Paired mutations in an antibody Fv designed against a DUF5615 protein

A lysine projecting from a helix, beside a patch of nonpolar side chains, distinguished the site addressed on the DUF5615 domain-containing protein from Actinomycetes. All structures and binding effects described here were computed, and none was measured.

Target sequence: MSAERLLLDEMFSPQLAQALHDDGFDVRAVAGDPSLAAASDVDVATWAARDGRRVLTENVRDYVPLVSALEPPLRLLLTSSRRYPRSRRNPAPLLKALTDWLGAGVDRGPIEWLP

Starting Fv sequence: VH: EVKLHQSGAELVNPGASVKISCKAPGYTFTSINTEWVKQRPGHGLEWIGEIFPLFGVTNYNEKFKDKATFTADTSSNTAYMQLSSLTSDDSAVYYCAKGFGRYWGQGTTVTVSS VL: DIELTQSPSSMYASLGERVTITCKASQDIDGDLNWFQQKPGKSPKTLIYHADNLLDGVPSRFSGSGSGQDYSLIISSLEFEDMGIYYCLQDDDAPYTFGGGTKLELK

Predicted starting complex, target first:
Amino acid sequence: MSAERLLLDEMFSPQLAQALHDDGFDVRAVAGDPSLAAASDVDVATWAARDGRRVLTENVRDYVPLVSALEPPLRLLLTSSRRYPRSRRNPAPLLKALTDWLGAGVDRGPIEWLP
Amino acid sequence: EVKLHQSGAELVNPGASVKISCKAPGYTFTSINTEWVKQRPGHGLEWIGEIFPLFGVTNYNEKFKDKATFTADTSSNTAYMQLSSLTSDDSAVYYCAKGFGRYWGQGTTVTVSS
Amino acid sequence: DIELTQSPSSMYASLGERVTITCKASQDIDGDLNWFQQKPGKSPKTLIYHADNLLDGVPSRFSGSGSGQDYSLIISSLEFEDMGIYYCLQDDDAPYTFGGGTKLELK
Repeated sequence: MSAERLLLDEMFSPQLAQALHDDGFDVRAVAGDPSLAAASDVDVATWAARDGRRVLTENVRDYVPLVSALEPPLRLLLTSSRRYPRSRRNPAPLLKALTDWLGAGVDRGPIEWLP
Repeated sequence: EVKLHQSGAELVNPGASVKISCKAPGYTFTSINTEWVKQRPGHGLEWIGEIFPLFGVTNYNEKFKDKATFTADTSSNTAYMQLSSLTSDDSAVYYCAKGFGRYWGQGTTVTVSS
Repeated sequence: DIELTQSPSSMYASLGERVTITCKASQDIDGDLNWFQQKPGKSPKTLIYHADNLLDGVPSRFSGSGSGQDYSLIISSLEFEDMGIYYCLQDDDAPYTFGGGTKLELK
């Protein structure tokens, strides 16, 4: 079982977080959290870093600079919709990739790509 | 470890239908995919398809799209596969799996009589 | 459909022996290869997912390796309980497909 705790940025559906949670992983979504509704990327990153959560995002441009800019440092899991579509009509690729990633339980750096 | 519970063996006539159930003990399964697999002696294993109940999505192997129908009942944490228009080629052991293969059922033997 | 060619189809090995089973895919499957074991009259048991990740509760003598089209399951020191049939399964592209199996028997 992975020690990783994820926060899905606002682009990811709350159903994705629910599915992973039901499979025993500690995953939350910005989209499904009223306290994070309308939060800026900096606010999301700050909250995640302080709560010990790695942020899943496609937004390299806005999130990567925050990794060393925050205390405690931000941790990221990067992906793209080209490789893993976010569509609720095709959940298998992304859900499988995240399940595999979270289940592996290996040492990870501050910036990782979803393989 | 944790095993999924499938409904019992079926002996059925050609042309009939059968519905196989798959339930996880003590888990909420509605968010986890359920996959279905056919095993016949001498024919190996064949993936029939999968259902993602939380997303309302089913994916069928084209070979089985006119044979199998997947449903799920979220209130009872049970997934179902119905096989229709049964022939002797449908005699097999059928397995369900959940969580991308993390949990497997015990199998359900379907025998289509002559 | 992606074809998986498992080798060997069957083998005999002694207790304590290192066993290697291979699975070759007809195209690059990006590490989306799983290994499972099935004992006679029993349900399948997944051992390895995504090429080299050991499922919780699987003995550490099992390991997986490979990338692209070529994958291996390794048992570092064979034990009596490891008898059975081993299958690879690709879940890169639907329809998902299985290898033909490798029957492992003790000498």

Numbering ran sequentially along each chain. The lysine, target Lys96, formed salt bridges with light-chain Asp32 and Asp91. Heavy-chain Phe52, Phe55, Val57 and Phe100 covered the neighboring target surface around Pro91 and Leu95, while the first heavy-chain loop met target Asp22 and Asp23. Each variant was compared with the baseline, the best design up to that point, initially the starting Fv.

With heavy-chain serine 31 to arginine and leucine 54 to alanine, predicted binding was much worse. Ser31 had hydrogen-bonded to target Asp22, and Leu54 had rested against target Gln18 and Ala19. The variant could not be placed reliably, but arginine may have been too long despite its complementary charge, and alanine offered less nonpolar surface.

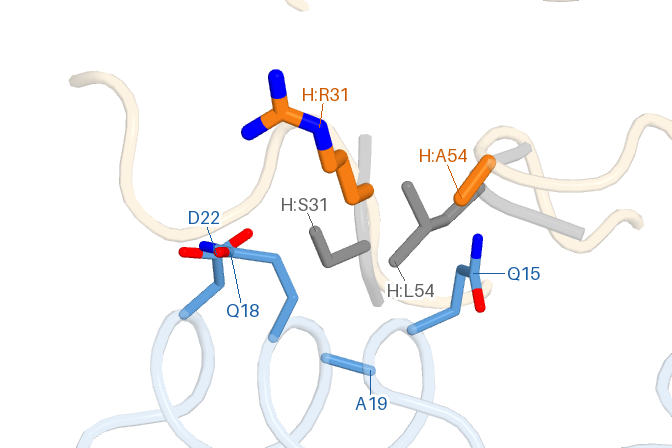
Heavy-chain serine 31 to arginine and leucine 54 to alanine, overlaid on the earlier pose near target Gln18, Ala19 and Asp22, with old side chains gray, new ones orange and target residues blue. Each close-up shows one of several predicted models, with close polar atoms joined by dashes; only those that persist from model to model count as bonds in the text.

Modeling suggested that, upon mutation of heavy-chain asparagine 59 to arginine and phenylalanine 100 to tyrosine, the binder lost much of its affinity. Asn59 had made no stable contact, whereas Phe100 had lain against target Leu95, Lys96 and Thr99. No dependable pose emerged; burying a hydroxyl there may have been costly.

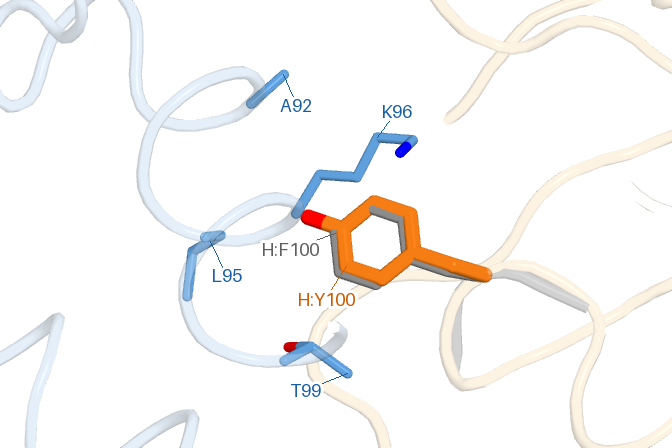
Heavy-chain phenylalanine 100 to tyrosine, with target Leu95, Lys96 and Thr99.

Mutating heavy-chain serine 31 to threonine and arginine 102 to leucine was expected to weaken the complex greatly. Arg102 had bound target Asp23 through a salt bridge and a hydrogen bond to its backbone, neither of which a leucine side chain could supply. The uncertain pose left the effect of threonine's extra methyl group unknown.

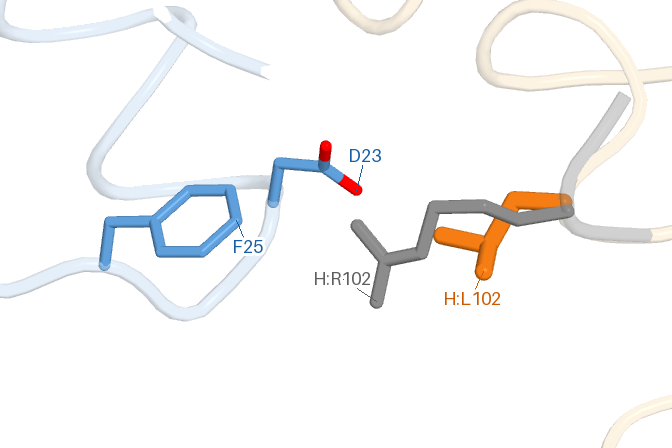
Heavy-chain arginine 102 to leucine, overlaid on the earlier pose near target Asp23 and Phe25.

As for heavy-chain isoleucine 32 to glutamate and phenylalanine 100 to isoleucine, the binder was predicted to bind far worse. Ile32 had leaned on target Asp23, where glutamate risked charge repulsion, and isoleucine lacked the flat ring that had covered target Leu95. Without a reliable pose, both explanations remained inferences.

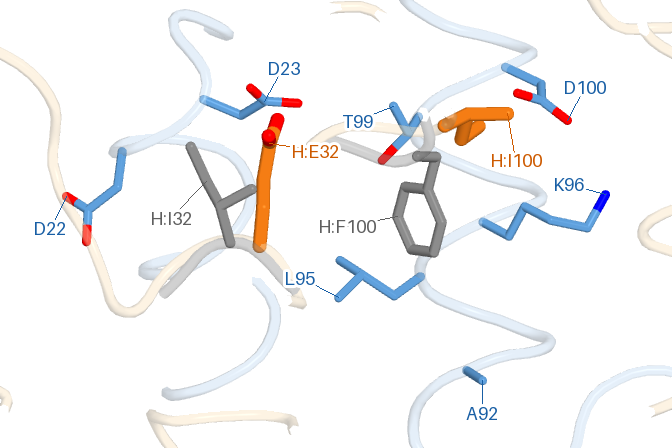
Heavy-chain isoleucine 32 to glutamate and phenylalanine 100 to isoleucine, overlaid on the earlier pose near target Asp23, Leu95 and Lys96.

Modeling indicated a large loss of affinity upon mutation of heavy-chain phenylalanine 100 to tyrosine and light-chain aspartate 30 to tryptophan. Tryptophan could not replace the salt bridge from Asp30 to target Arg83, and the binding geometry became uncertain. Tyr100 had now appeared in two poor variants, though never alone.

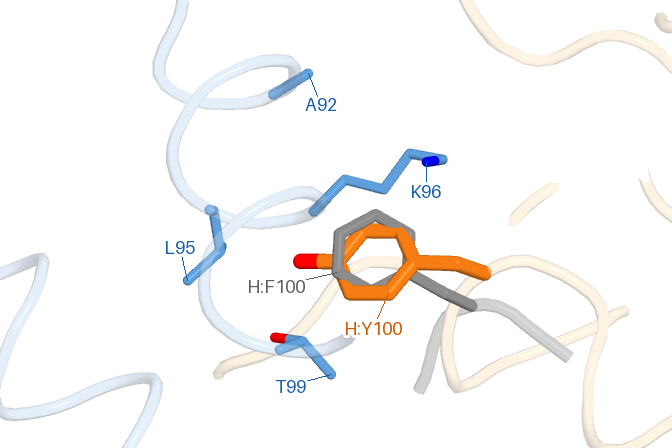
Heavy-chain phenylalanine 100 to tyrosine beside target Ala92, Leu95, Lys96 and Thr99.

Mutating light-chain leucine 33 to isoleucine and tyrosine 96 to tryptophan was expected to strengthen the complex greatly. Tyr96 had only grazed target Ala92, and neither new residue held a steady contact, so direct contacts did not explain the gain. Elsewhere, heavy-chain Phe29 replaced Ile32 against target Asp23, and heavy-chain Thr30 and Ser31 gained backbone-to-backbone hydrogen bonds with target Asp22. Altered packing within the Fv may have reseated that loop. This variant became the baseline.

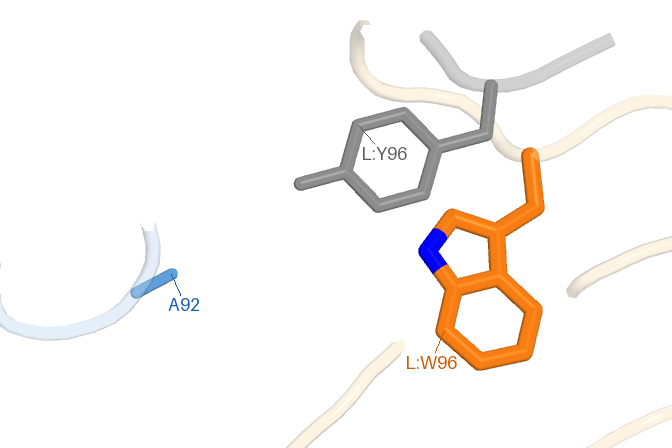
Light-chain tyrosine 96 to tryptophan, with target Ala92.

With heavy-chain threonine 30 to asparagine and serine 31 to tyrosine, predicted binding was far poorer. Besides their backbone bonds, Thr30 had hydrogen-bonded to target Asp22 and Ser31 to target Asp23. The variant had no well-defined pose, perhaps because so close an approach left no room for an aromatic ring.

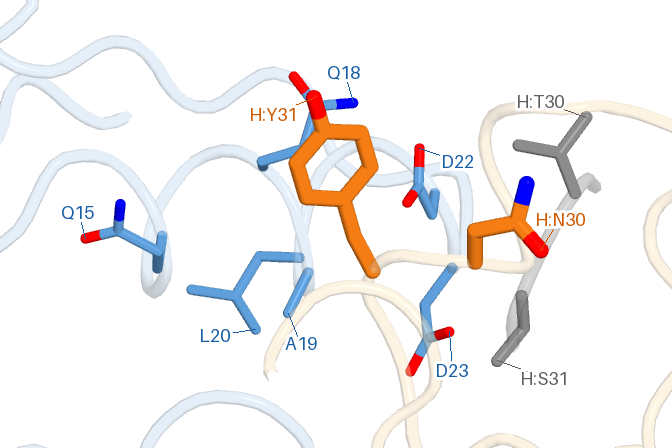
Heavy-chain threonine 30 to asparagine and serine 31 to tyrosine, overlaid on the earlier pose near target Ala19, Asp22 and Asp23.

Modeling suggested that heavy-chain leucine 54 to threonine and light-chain asparagine 53 to arginine cost much of the affinity. Thr54 kept leucine's contacts with target Gln15 and Gln18 but no longer reached Ala19. Arg53, like the asparagine, touched target Ala104, and it added a hydrogen bond to the backbone of target Asp100, but its positive charge lay near target Arg108. Repulsion and lost packing plausibly outweighed the new bond.

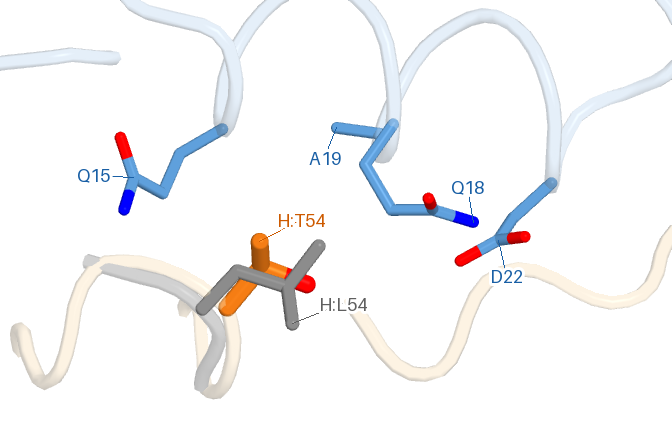
Heavy-chain leucine 54 to threonine, with target Gln15, Gln18 and Ala19.

Mutating heavy-chain phenylalanine 52 to valine and glycine 99 to proline was expected to weaken the complex severely. Phe52 had spanned target Pro91, Ala92 and Leu95, while Gly99 had brushed target Asp23 and Thr99. No trustworthy pose resulted. Valine was probably too small for the patch, and proline may have distorted the loop bearing heavy-chain Phe100.

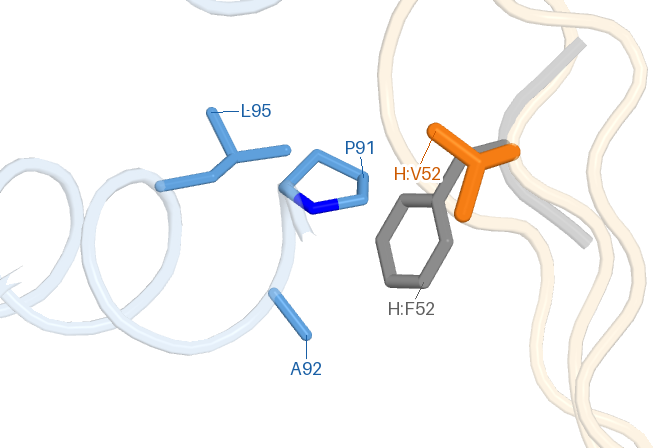
Heavy-chain phenylalanine 52 to valine, overlaid on the earlier pose near target Pro91, Ala92 and Leu95.

As for heavy-chain serine 31 to arginine and leucine 54 to glutamine, the binder ended up with much worse predicted binding. Its placement was unresolved, but the mutations put a long side chain where serine had fitted against target Asp22 and Asp23, and a polar amide where leucine had covered target Ala19.

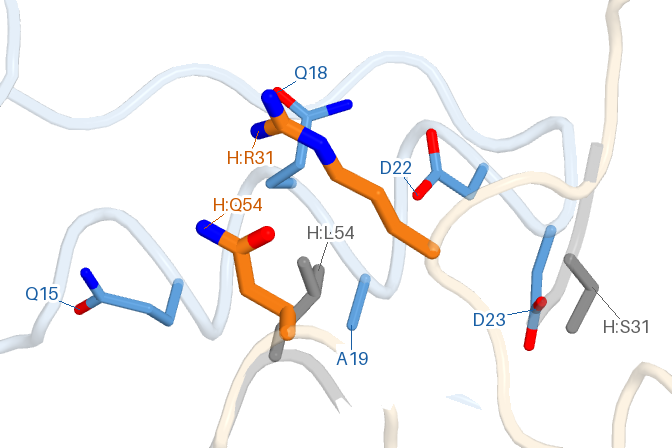
Heavy-chain serine 31 to arginine and leucine 54 to glutamine, overlaid on the earlier pose near target Gln18, Ala19, Asp22 and Asp23.

Modeling showed a steep fall in affinity upon mutation of heavy-chain phenylalanine 52 to tryptophan and light-chain asparagine 53 to lysine. The complex could not be modeled with confidence. Tryptophan may have overfilled the space by target Pro91 and Leu95, and lysine, like arginine earlier, may have been repelled by target Arg108.

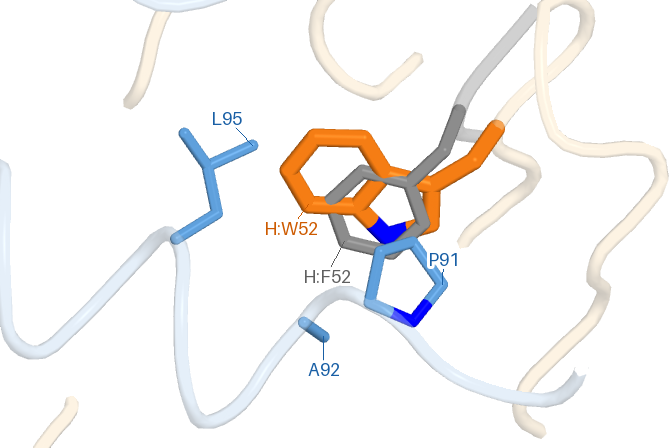
Heavy-chain phenylalanine 52 to tryptophan, with target Pro91, Ala92 and Leu95.

Mutating heavy-chain serine 31 to asparagine and phenylalanine 100 to tryptophan was expected to leave a much weaker complex. Asn31 lost serine's hydrogen bonds to target Asp22 and Asp23, although heavy-chain Ile32 returned to Asp23. Trp100 kept the contacts with target Leu95, Lys96 and Thr99, yet light-chain Asp32 and Tyr49 lost their packing against target Lys96 and Gly103, respectively. The larger ring may have pushed the light chain outward.

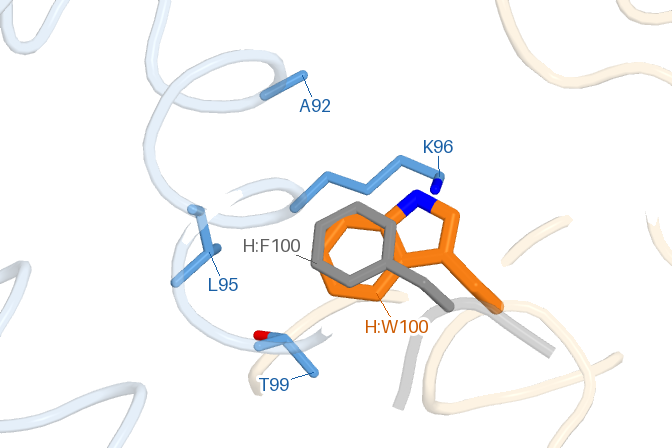
Heavy-chain phenylalanine 100 to tryptophan, with target Leu95, Lys96 and Thr99.

With heavy-chain asparagine 33 to leucine and light-chain tyrosine 49 to alanine, predicted binding worsened sharply. Tyr49, a framework residue, had covered target Asp100 and Gly103 and hydrogen-bonded to the backbone of Gly103 and Ala104; alanine merely skimmed Asp100. Leu33 lost asparagine's slight contacts with target Ala19 and Leu95, and hydrogen bonds from heavy-chain Thr30 and Ser31 to the target aspartates disappeared. Both flanks of the interface had apparently loosened.

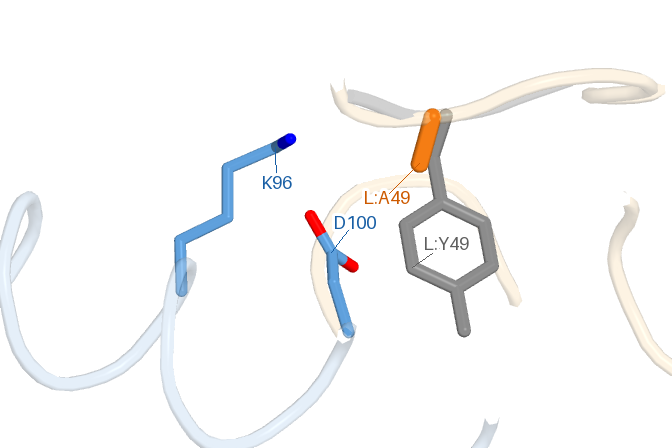
Light-chain tyrosine 49 to alanine near target Lys96 and Asp100, with the old binder overlaid on the new pose.

Modeling suggested that, upon mutation of heavy-chain phenylalanine 29 to tryptophan and light-chain aspartate 91 to tryptophan, affinity dropped substantially. Phe29 had rested on target Asp23, and Asp91 had lain against target Lys96 in a salt bridge. The pose was indeterminate, but removing a charge partner and adding bulk at both sites were plausible causes.

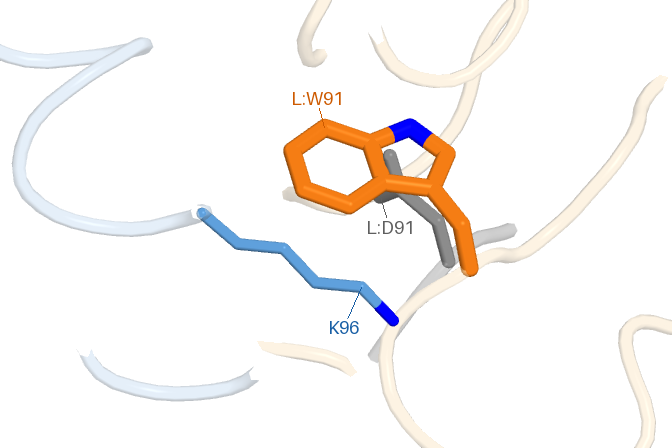
Light-chain aspartate 91 to tryptophan, with target Lys96.

Mutating heavy-chain glycine 99 to leucine and glycine 101 to alanine was expected to strengthen the complex. Where Gly99 had scarcely reached target Asp23 and Thr99, leucine settled against both and against target Phe25, apparently filling vacant space. Ala101, like the glycine, made no stable contact, though it may have stiffened the loop. Light-chain Asp32 lost its packing against target Lys96, but the variant became the baseline.

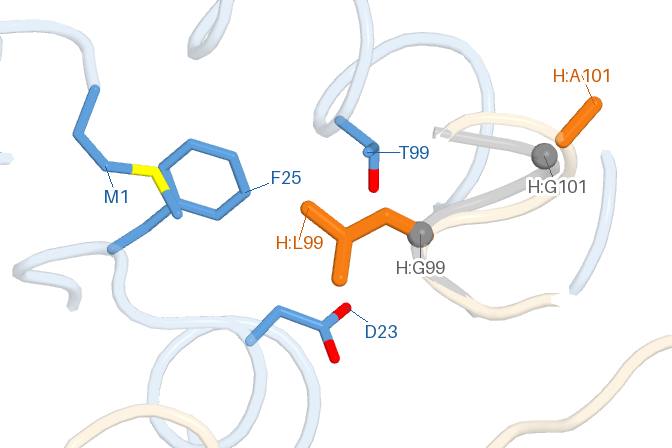
Heavy-chain glycine 99 to leucine and glycine 101 to alanine, with target Asp23, Phe25 and Thr99.

As for light-chain tyrosine 49 to phenylalanine and leucine 55 to methionine, the binder was predicted to bind better. Phe49 stayed against target Asp100 and Gly103 but gave up the hydrogen bonds to the target backbone, suggesting that the ring mattered more than the hydroxyl. Neither leucine nor methionine at position 55 engaged the target steadily, so the contacts did not explain the gain. Both mutations were kept.

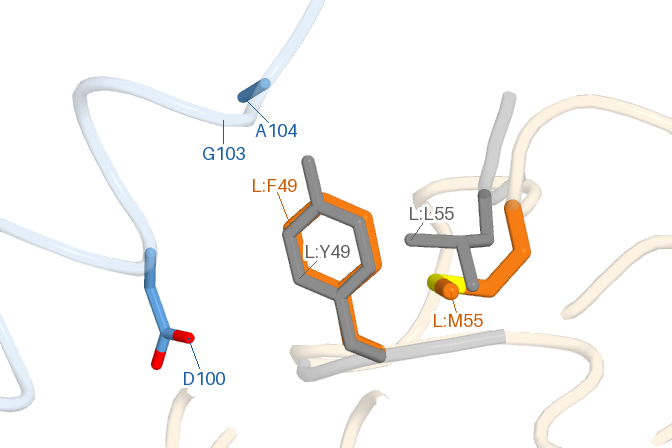
Light-chain tyrosine 49 to phenylalanine and leucine 55 to methionine, with target Asp100, Gly103 and Ala104.

This variant was the best overall, with a confidently modeled interface and predicted binding far better than at the start. It carried heavy-chain Leu99 and Ala101 and light-chain Ile33, Phe49, Met55 and Trp96.

Final Fv sequence: VH: EVKLHQSGAELVNPGASVKISCKAPGYTFTSINTEWVKQRPGHGLEWIGEIFPLFGVTNYNEKFKDKATFTADTSSNTAYMQLSSLTSDDSAVYYCAKLFARYWGQGTTVTVSS VL: DIELTQSPSSMYASLGERVTITCKASQDIDGDINWFQQKPGKSPKTLIFHADNLMDGVPSRFSGSGSGQDYSLIISSLEFEDMGIYYCLQDDDAPWTFGGGTKLELK

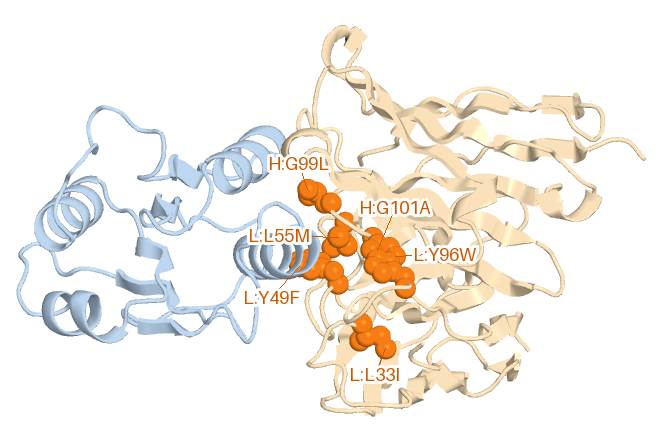
The whole final complex, with the target pale blue, the binder pale orange and side chains that differ from the start as orange spheres.

Because mutations came in pairs, preferences at single positions remained inferences. The predictions favored a nonpolar heavy-chain core: Phe52, Phe55, Val57 and Phe100 over the target surface around Pro91 and Leu95, Leu54 against target Ala19, and Leu99 reaching target Phe25. Target Asp22 and Asp23 were best met by small hydroxyl-bearing residues at heavy-chain 30 and 31, beside Phe29. Heavy-chain Arg102 was retained, finally hydrogen-bonding to the backbone of target Thr99. In the light chain, the predictions favored aspartates at 32 and 91 for target Lys96 and at 30 for target Arg83, an aromatic ring at 49 over target Asp100 and Gly103, and the Ile33 and Trp96 pair behind the contact surface. They argued against enlarging heavy-chain 31, replacing the phenylalanines at heavy-chain 52 or 100, making heavy-chain 54 smaller or polar, removing salt-bridge partners, and placing positive charge at light-chain 53.